# Substitutions in a minibinder against NAD-glutamate dehydrogenase

Target, from NAD-glutamate dehydrogenase: MTDDAPVTEQPDTRPLDELLDDIYHGQERISQADIYRRAVAAELPAELLTRIAALPQGEYAVDEAADLLGGTVA

Starting binder: MLEVQKKAMRLMKILEKEPEKREEAEKLYKELIEEFKRVIKEGKEEEALVLRNILILIGELKGDAEDIEEVEKLFEKFLNQ

Structure prediction before any mutation:
């Protein structure tokens, strides 16, 4: 790679990963609305808040939420 | 959407921690509703979905089923057009 096209942007996923790990402690599935509410309380960046808000309504396991919000969902 | 998220964060903070600031909460809610109506009028489906989901949550936090129903009706009408 030339390739060192260094993307020095902070990956947005670390605060998300920490949030998901925290809120799923003791719960198996959490609604999209509740994920968003907790993300707001944790003051996640607006880009992550918008991704969470764009999720279809429903309940998500931690694995599903991480996959959908980690940048793999269009 | 930065401004939307700022307003949503402030409104949710008021609802949860500053219940005495009801007039500010009402103002913020009206601003979010107007933005929702604006993005619907402009046909911006992705932004409308984001605002719909935010407004549904806010309605749940307010305990106001009528607000929730209004948002859902506006969004369903939008999708059926």
């Amino acid at each position: 790679m030339t390739d060192d096209a260094p993307v020095t942007e902070q990956p947005d996923t670390r605060p998300l990963d920490e949030l998901l790990d925290d809120i799923y402690h003791g719960q198996e599935r959490i609604s999209q609305a509740d994920i968003y509410r907790r993300a707001v309380a944790a003051e996640l960046p607006a880009e992550l808040l918008t991704r969470i808000a764009a999720l279809p309504q429903g309940e998500y396991a931690v694995d599903e939420a991480a996959d959908l919000l980690g940048g793999t969902v269009a | 959407m930065l401004e939307v998220q700022k307003k949503a964060m402030r409104l949710m903070k008021i609802l949860e921690k500053e219940p005495e600031k009801r007039e500010e909460a009402e103002k913020l809610y009206k601003e979010l509703i107007e933005e929702f109506k604006r993005v619907i009028k402009e046909g911006k489906e992705e932004e409308a979905l984001v605002l719909r989901n935010i407004l549904i949550l806010i309605g749940e936090l307010k305990g106001d089923a009528e607000d929730i129903e209004e948002v859902e009706k506006l969004f369903e009408k939008f999708l059926n057009q």

All structures and binding effects here are computed rather than measured, so they may be mistaken.

## L57I

How does L57I look for binding? Promising: predicted binding improves. On binder helix 3, L57 rests against target Y36 and R37. Isoleucine keeps both and adds target A33, suggesting that a chain branching nearer the backbone fits better. Elsewhere, binder M12 gains target Y36, while binder V50 loses target A53 and binder R52 loses its hydrogen bond to target Q57. This design becomes the current lead.

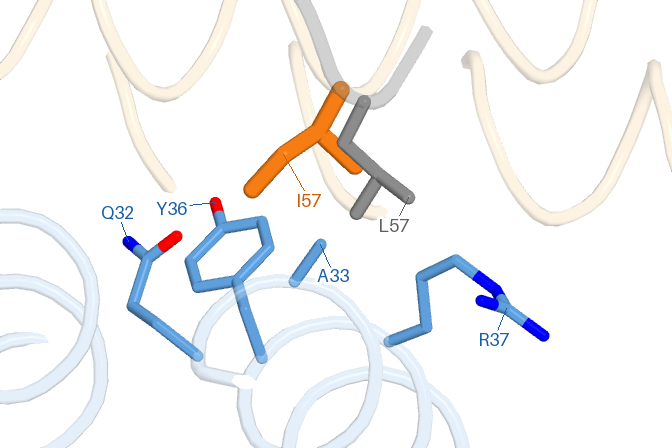
L57I beside target Q32, A33, Y36 and R37, with the old side chain gray, the new one orange and target residues blue. Only one of the repeated predictions is pictured each time, with dashes for its possible hydrogen bonds; the discussion ignores those that don't recur across predictions.

## M12I

Suppose M12I were present: would the lead become a poorer binder? No, it is predicted to be about as good as before. On binder helix 1, M12 lies against target Y36, R37 and V40. The shorter isoleucine loses R37, but binder E16 forms a salt bridge with that arginine, perhaps compensating. The lead stands.

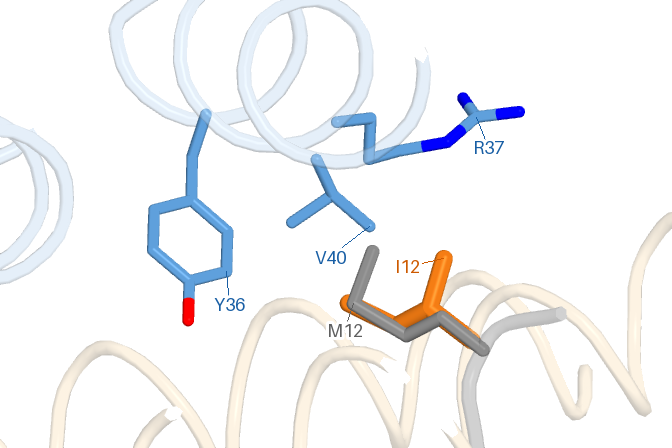
M12I with target Y36, R37 and V40.

## V50I

Does V50I make a better or a worse binder? Neither; modelled binding stays comparable. Either side chain on binder helix 3 meets target T50 and A54, so the extra carbon seems to add little. Binder R52 regains its hydrogen bond to target Q57, but the substitution is not kept.

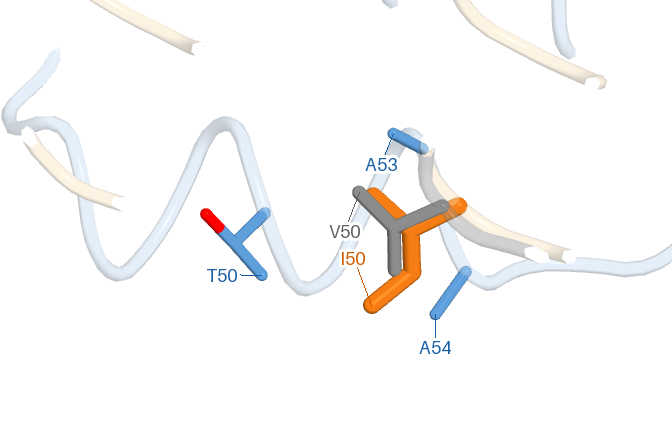
V50I with target T50, A53 and A54.

## Q5Y

Would Q5Y disrupt binding? Yes, predicted binding is severely disrupted. On binder helix 1, Q5 hydrogen-bonds to target Y36 and T50 and nestles against target A46 and L49. The tyrosine design has no reliable pose; its rigid ring probably cannot reproduce the bonds of the slender amide in that space. Q5 stays.

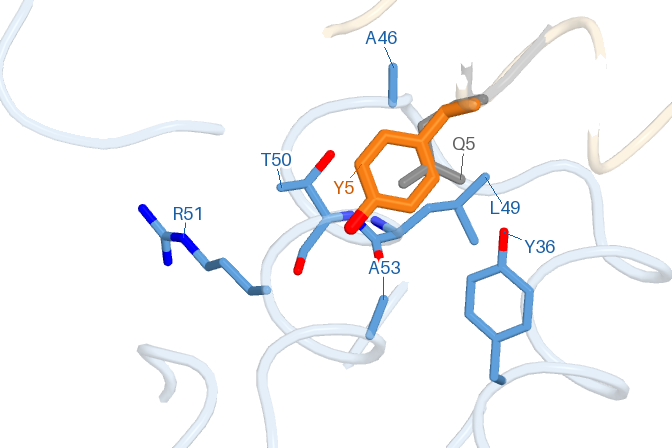
Q5Y laid onto the earlier design's pose, near target Y36, A46, L49 and T50.

## M9A and M12I

Is M9A with M12I an upgrade over the current lead? No, it is a large predicted downgrade. On binder helix 1, M9 covers target V40, E43 and L49, whereas alanine meets target A41 and E43. Binder I12 lacks methionine's contact with target Y36.

The pose shifts: binder Q5 gives up target Y36, A46 and L49 and bonds to the backbone of target L44, while binder K6 and E16 form salt bridges with target E43 and R37, respectively. Since M12I alone is neutral, losing the long, nonpolar M9 is the likelier cause, though the two may interact. Neither is kept.

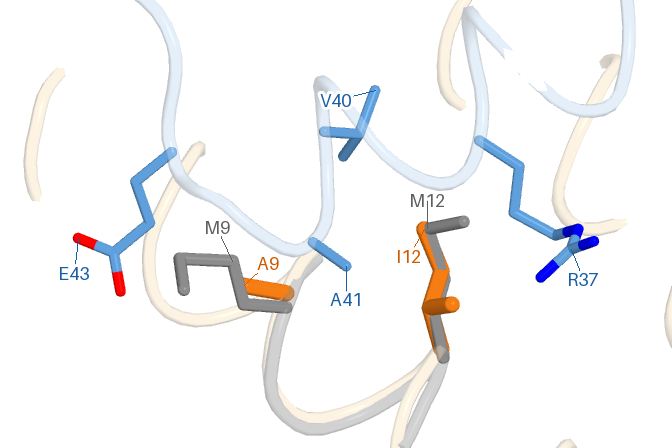
M9A and M12I, with the old binder laid onto the new pose, near target R37, V40, A41 and E43.

## I54Y and I56F

What are I54Y and I56F likely to do to binding? They are expected to diminish it greatly. On binder helix 3, I54 sits against target Y36 and A53, while I56 only grazes target Q57. The new design cannot be placed with confidence. Crowding at binder position 54 is plausible, but neither ring is tested alone. The lead is unchanged.

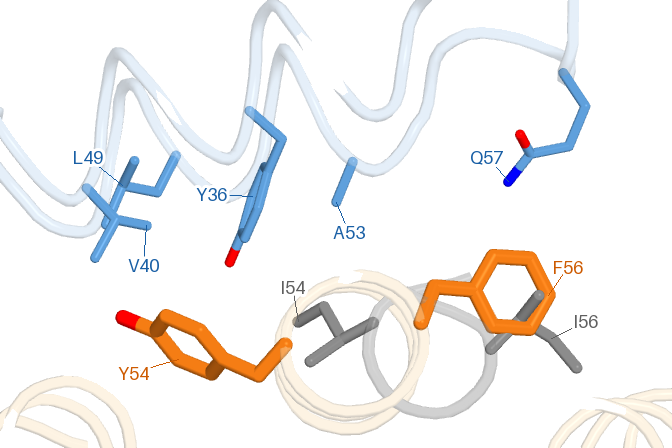
I54Y and I56F with target Y36, V40, L49, A53 and Q57.

## L2K and N53D

How do L2K and N53D look for binding? Poor; computed binding deteriorates sharply. L2, on binder helix 1, only brushes target A46, but N53, on helix 3, hydrogen-bonds to the backbone of target A53 and L55. No dependable pose emerges. Aspartate lacks asparagine's hydrogen-bond donor, which could explain the loss, although the lysine may contribute. Both are set aside.

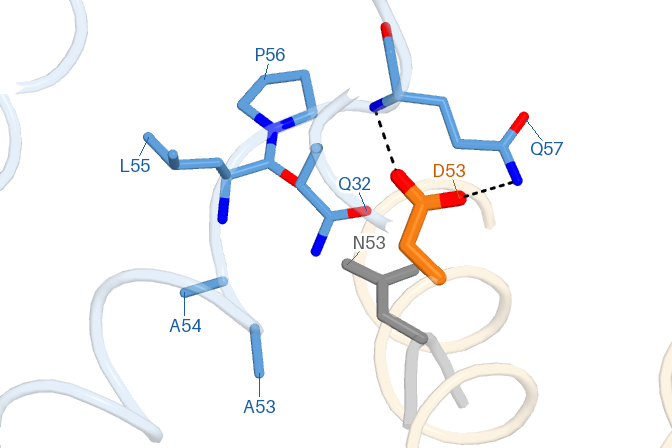
N53D with target Q32 and A53 through Q57.

## L2I

Suppose L2I were present: would binding suffer? No, it is predicted to hold steady. Like leucine, isoleucine hardly reaches target A46, so its shape probably matters little. The hydrogen bond from binder R52 to target Q57 returns, again without evident benefit. The lead stays as it is.

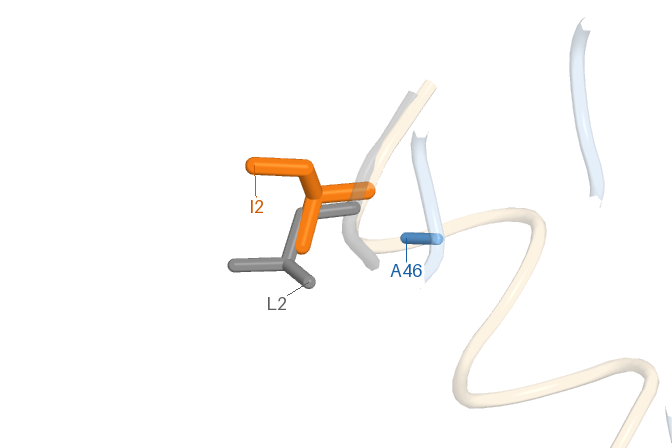
L2I beside target A46.

## L2S and L49Y

Do L2S and L49Y make a better or a worse binder? A better one, by prediction. Binder S2 remains at the fringe of target A46. On binder helix 3, L49 skims target A54, and the larger tyrosine extends that light touch to target L55 and P56. Such faint contacts do not clearly explain the gain, and neither substitution can take sole credit. Both enter the current lead.

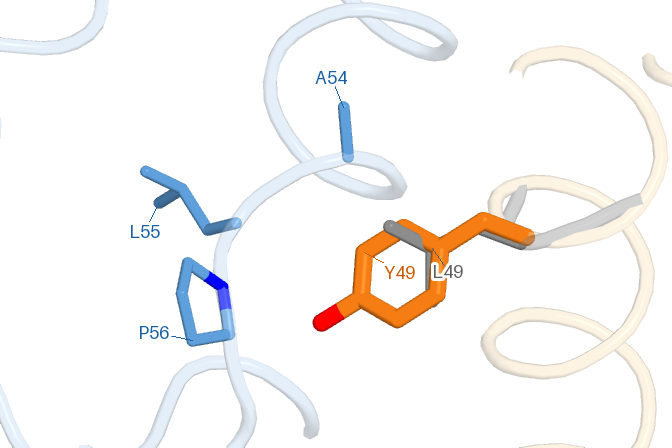
Binder L49Y with target A54, L55 and P56.

## Y49L and I57L

Would Y49L with I57L disrupt binding? Yes, modelled binding weakens. Leucine at binder position 49 loses the light contact with target L55 and P56. Binder I57, which in this lead meets target A33 and Y36, trades A33 for R37 on becoming leucine. The decline agrees with the earlier gains, though it does not separate these reversals. Binder Y49 and I57 stay.

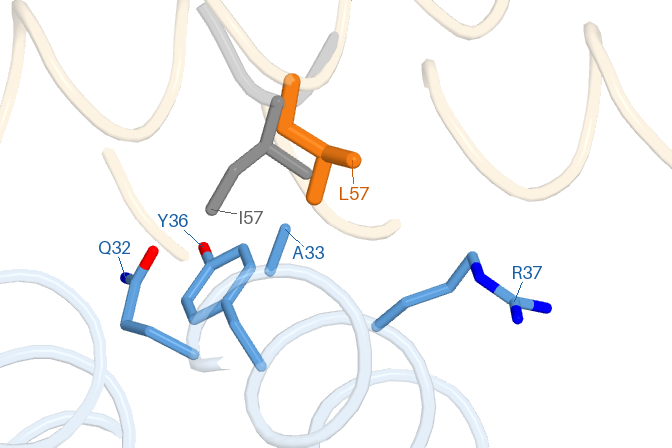
I57L with target Q32, A33, Y36 and R37.

## E16P

Is E16P an upgrade over the current lead? No, the prediction is a sideways move. In this lead, E16 on binder helix 1 has no lasting target contact, and neither does proline. Proline often disturbs helices, but no binding cost shows here. It is not adopted.

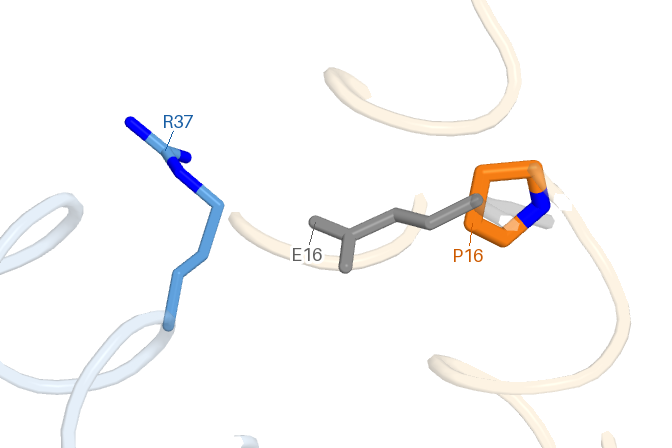
E16P with target R37.

## E16D and R52K

What are E16D and R52K likely to do to binding? Likely nothing, according to the prediction. Binder position 16 still has no steady partner. On binder helix 3, R52 only grazes target Q57, and lysine loses even that. Both substitutions preserve charge at peripheral sites, which may explain the tolerance. Neither is carried forward.

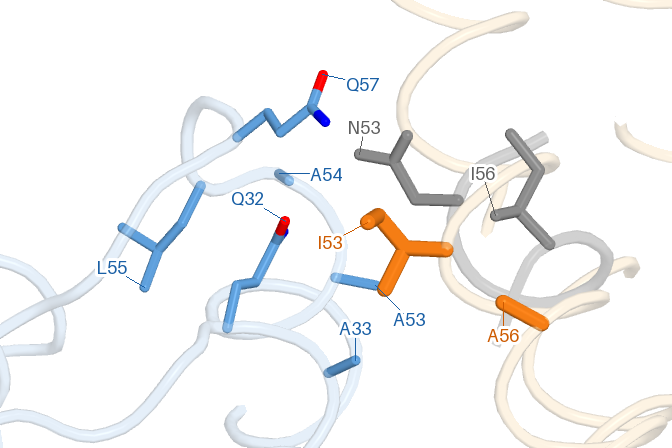
R52K with target Q57.

## I54M

How does I54M look for binding? Unremarkable, with predicted binding essentially unchanged. Methionine keeps isoleucine's contacts with target Y36 and A53, suggesting that a flexible nonpolar chain can fill the same space. The lead retains I54.

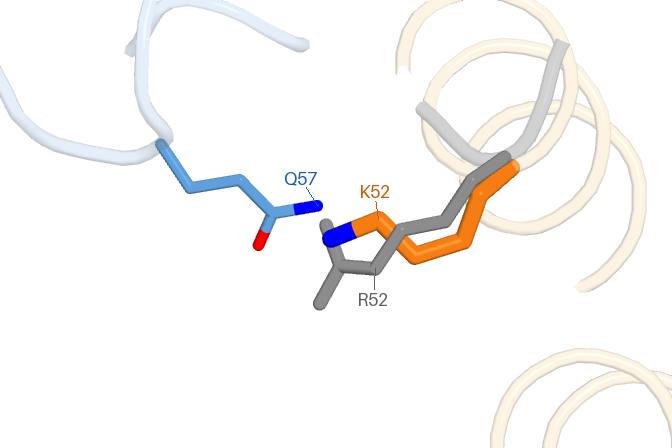
R52K with target Q57.



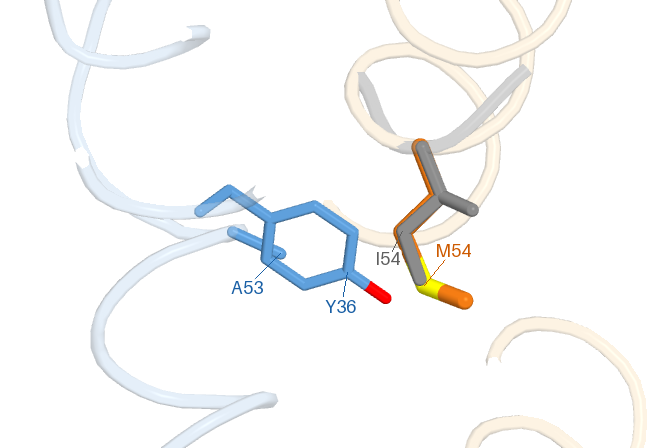
I54M with target Y36 and A53.

## M1S

Suppose M1S were present: would the lead become a poorer binder? No, it is predicted to become a better one. M1, in the binder's opening loop, rests on target T50, which serine scarcely touches. Less contact does not explain a gain, though a small polar residue may suit an exposed chain end. This design becomes the current lead.

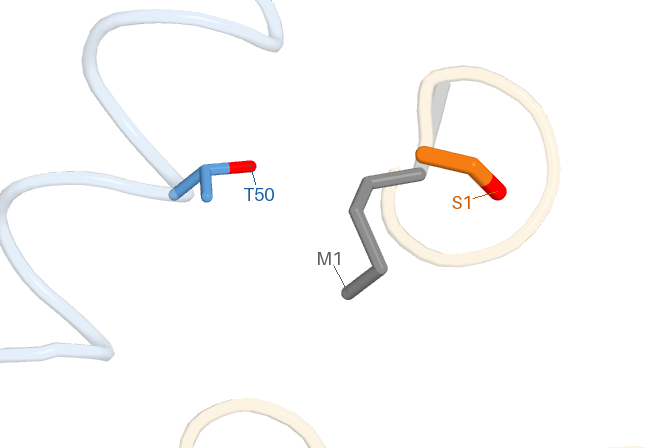
M1S beside target T50.

## I57F

Does I57F make a better or a worse binder? A worse one, as modelled. Phenylalanine keeps target A33 and Y36 and also reaches target Q32. However, binder N53 loses its hydrogen bond to the backbone of target L55, while binder Y49 gains one there. The ring may unsettle its neighbours enough to outweigh the added contact. Binder I57 stays.

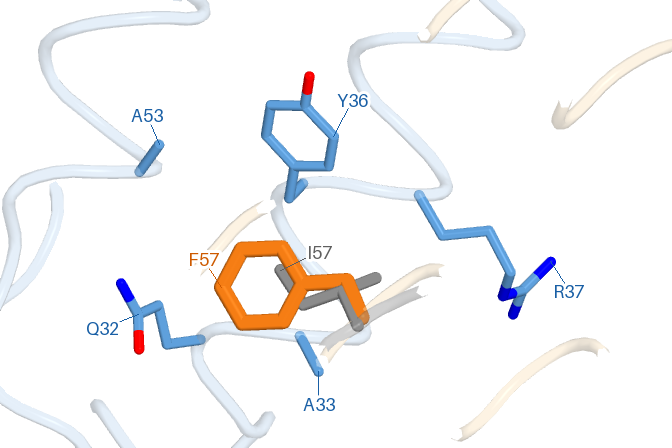
I57F with target Q32, A33, Y36, R37 and A53.

## M1S, L2S, L49Y and L57I together

The best design carries these substitutions. It is predicted to bind far better than the starting binder, with a confidently modelled interface.

Final binder: SSEVQKKAMRLMKILEKEPEKREEAEKLYKELIEEFKRVIKEGKEEEAYVLRNILIIIGELKGDAEDIEEVEKLFEKFLNQ

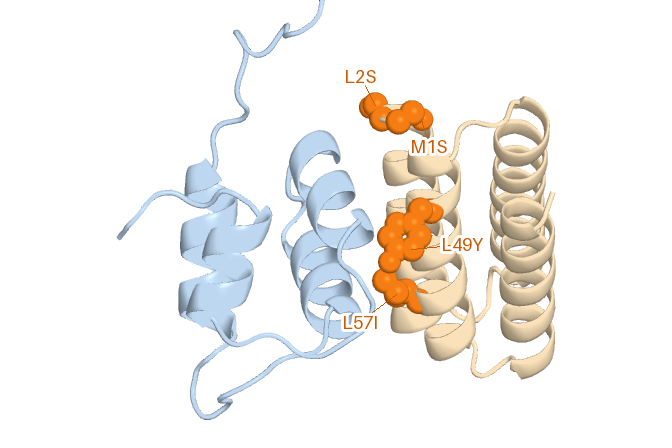
The final complex, with the target pale blue, the binder pale orange and the side chains changed by M1S, L2S, L49Y and L57I as orange spheres.

## What this target wants from a binder

The predictions favor nonpolar packing around target Y36 and V40, flanked by hydrogen-bonding amides. On binder helix 1, Q5 bonds to target Y36 and T50, while M9 and M12 cover target V40. Position 9 appears to need a long side chain, whereas position 12 also accepts isoleucine.

On binder helix 3, N53 bonds to the target backbone. Around it, the predictions favor valine or isoleucine at 50, isoleucine or methionine at 54, and isoleucine over leucine or phenylalanine at 57. At the binder's edges they favor S1, and S2 together with Y49, while positions 16 and 52 tolerate the substitutions tried.

They argue against tyrosine at binder position 5 and, on the evidence of paired substitutions, against shrinking M9, replacing N53 or placing aromatic rings at both 54 and 56.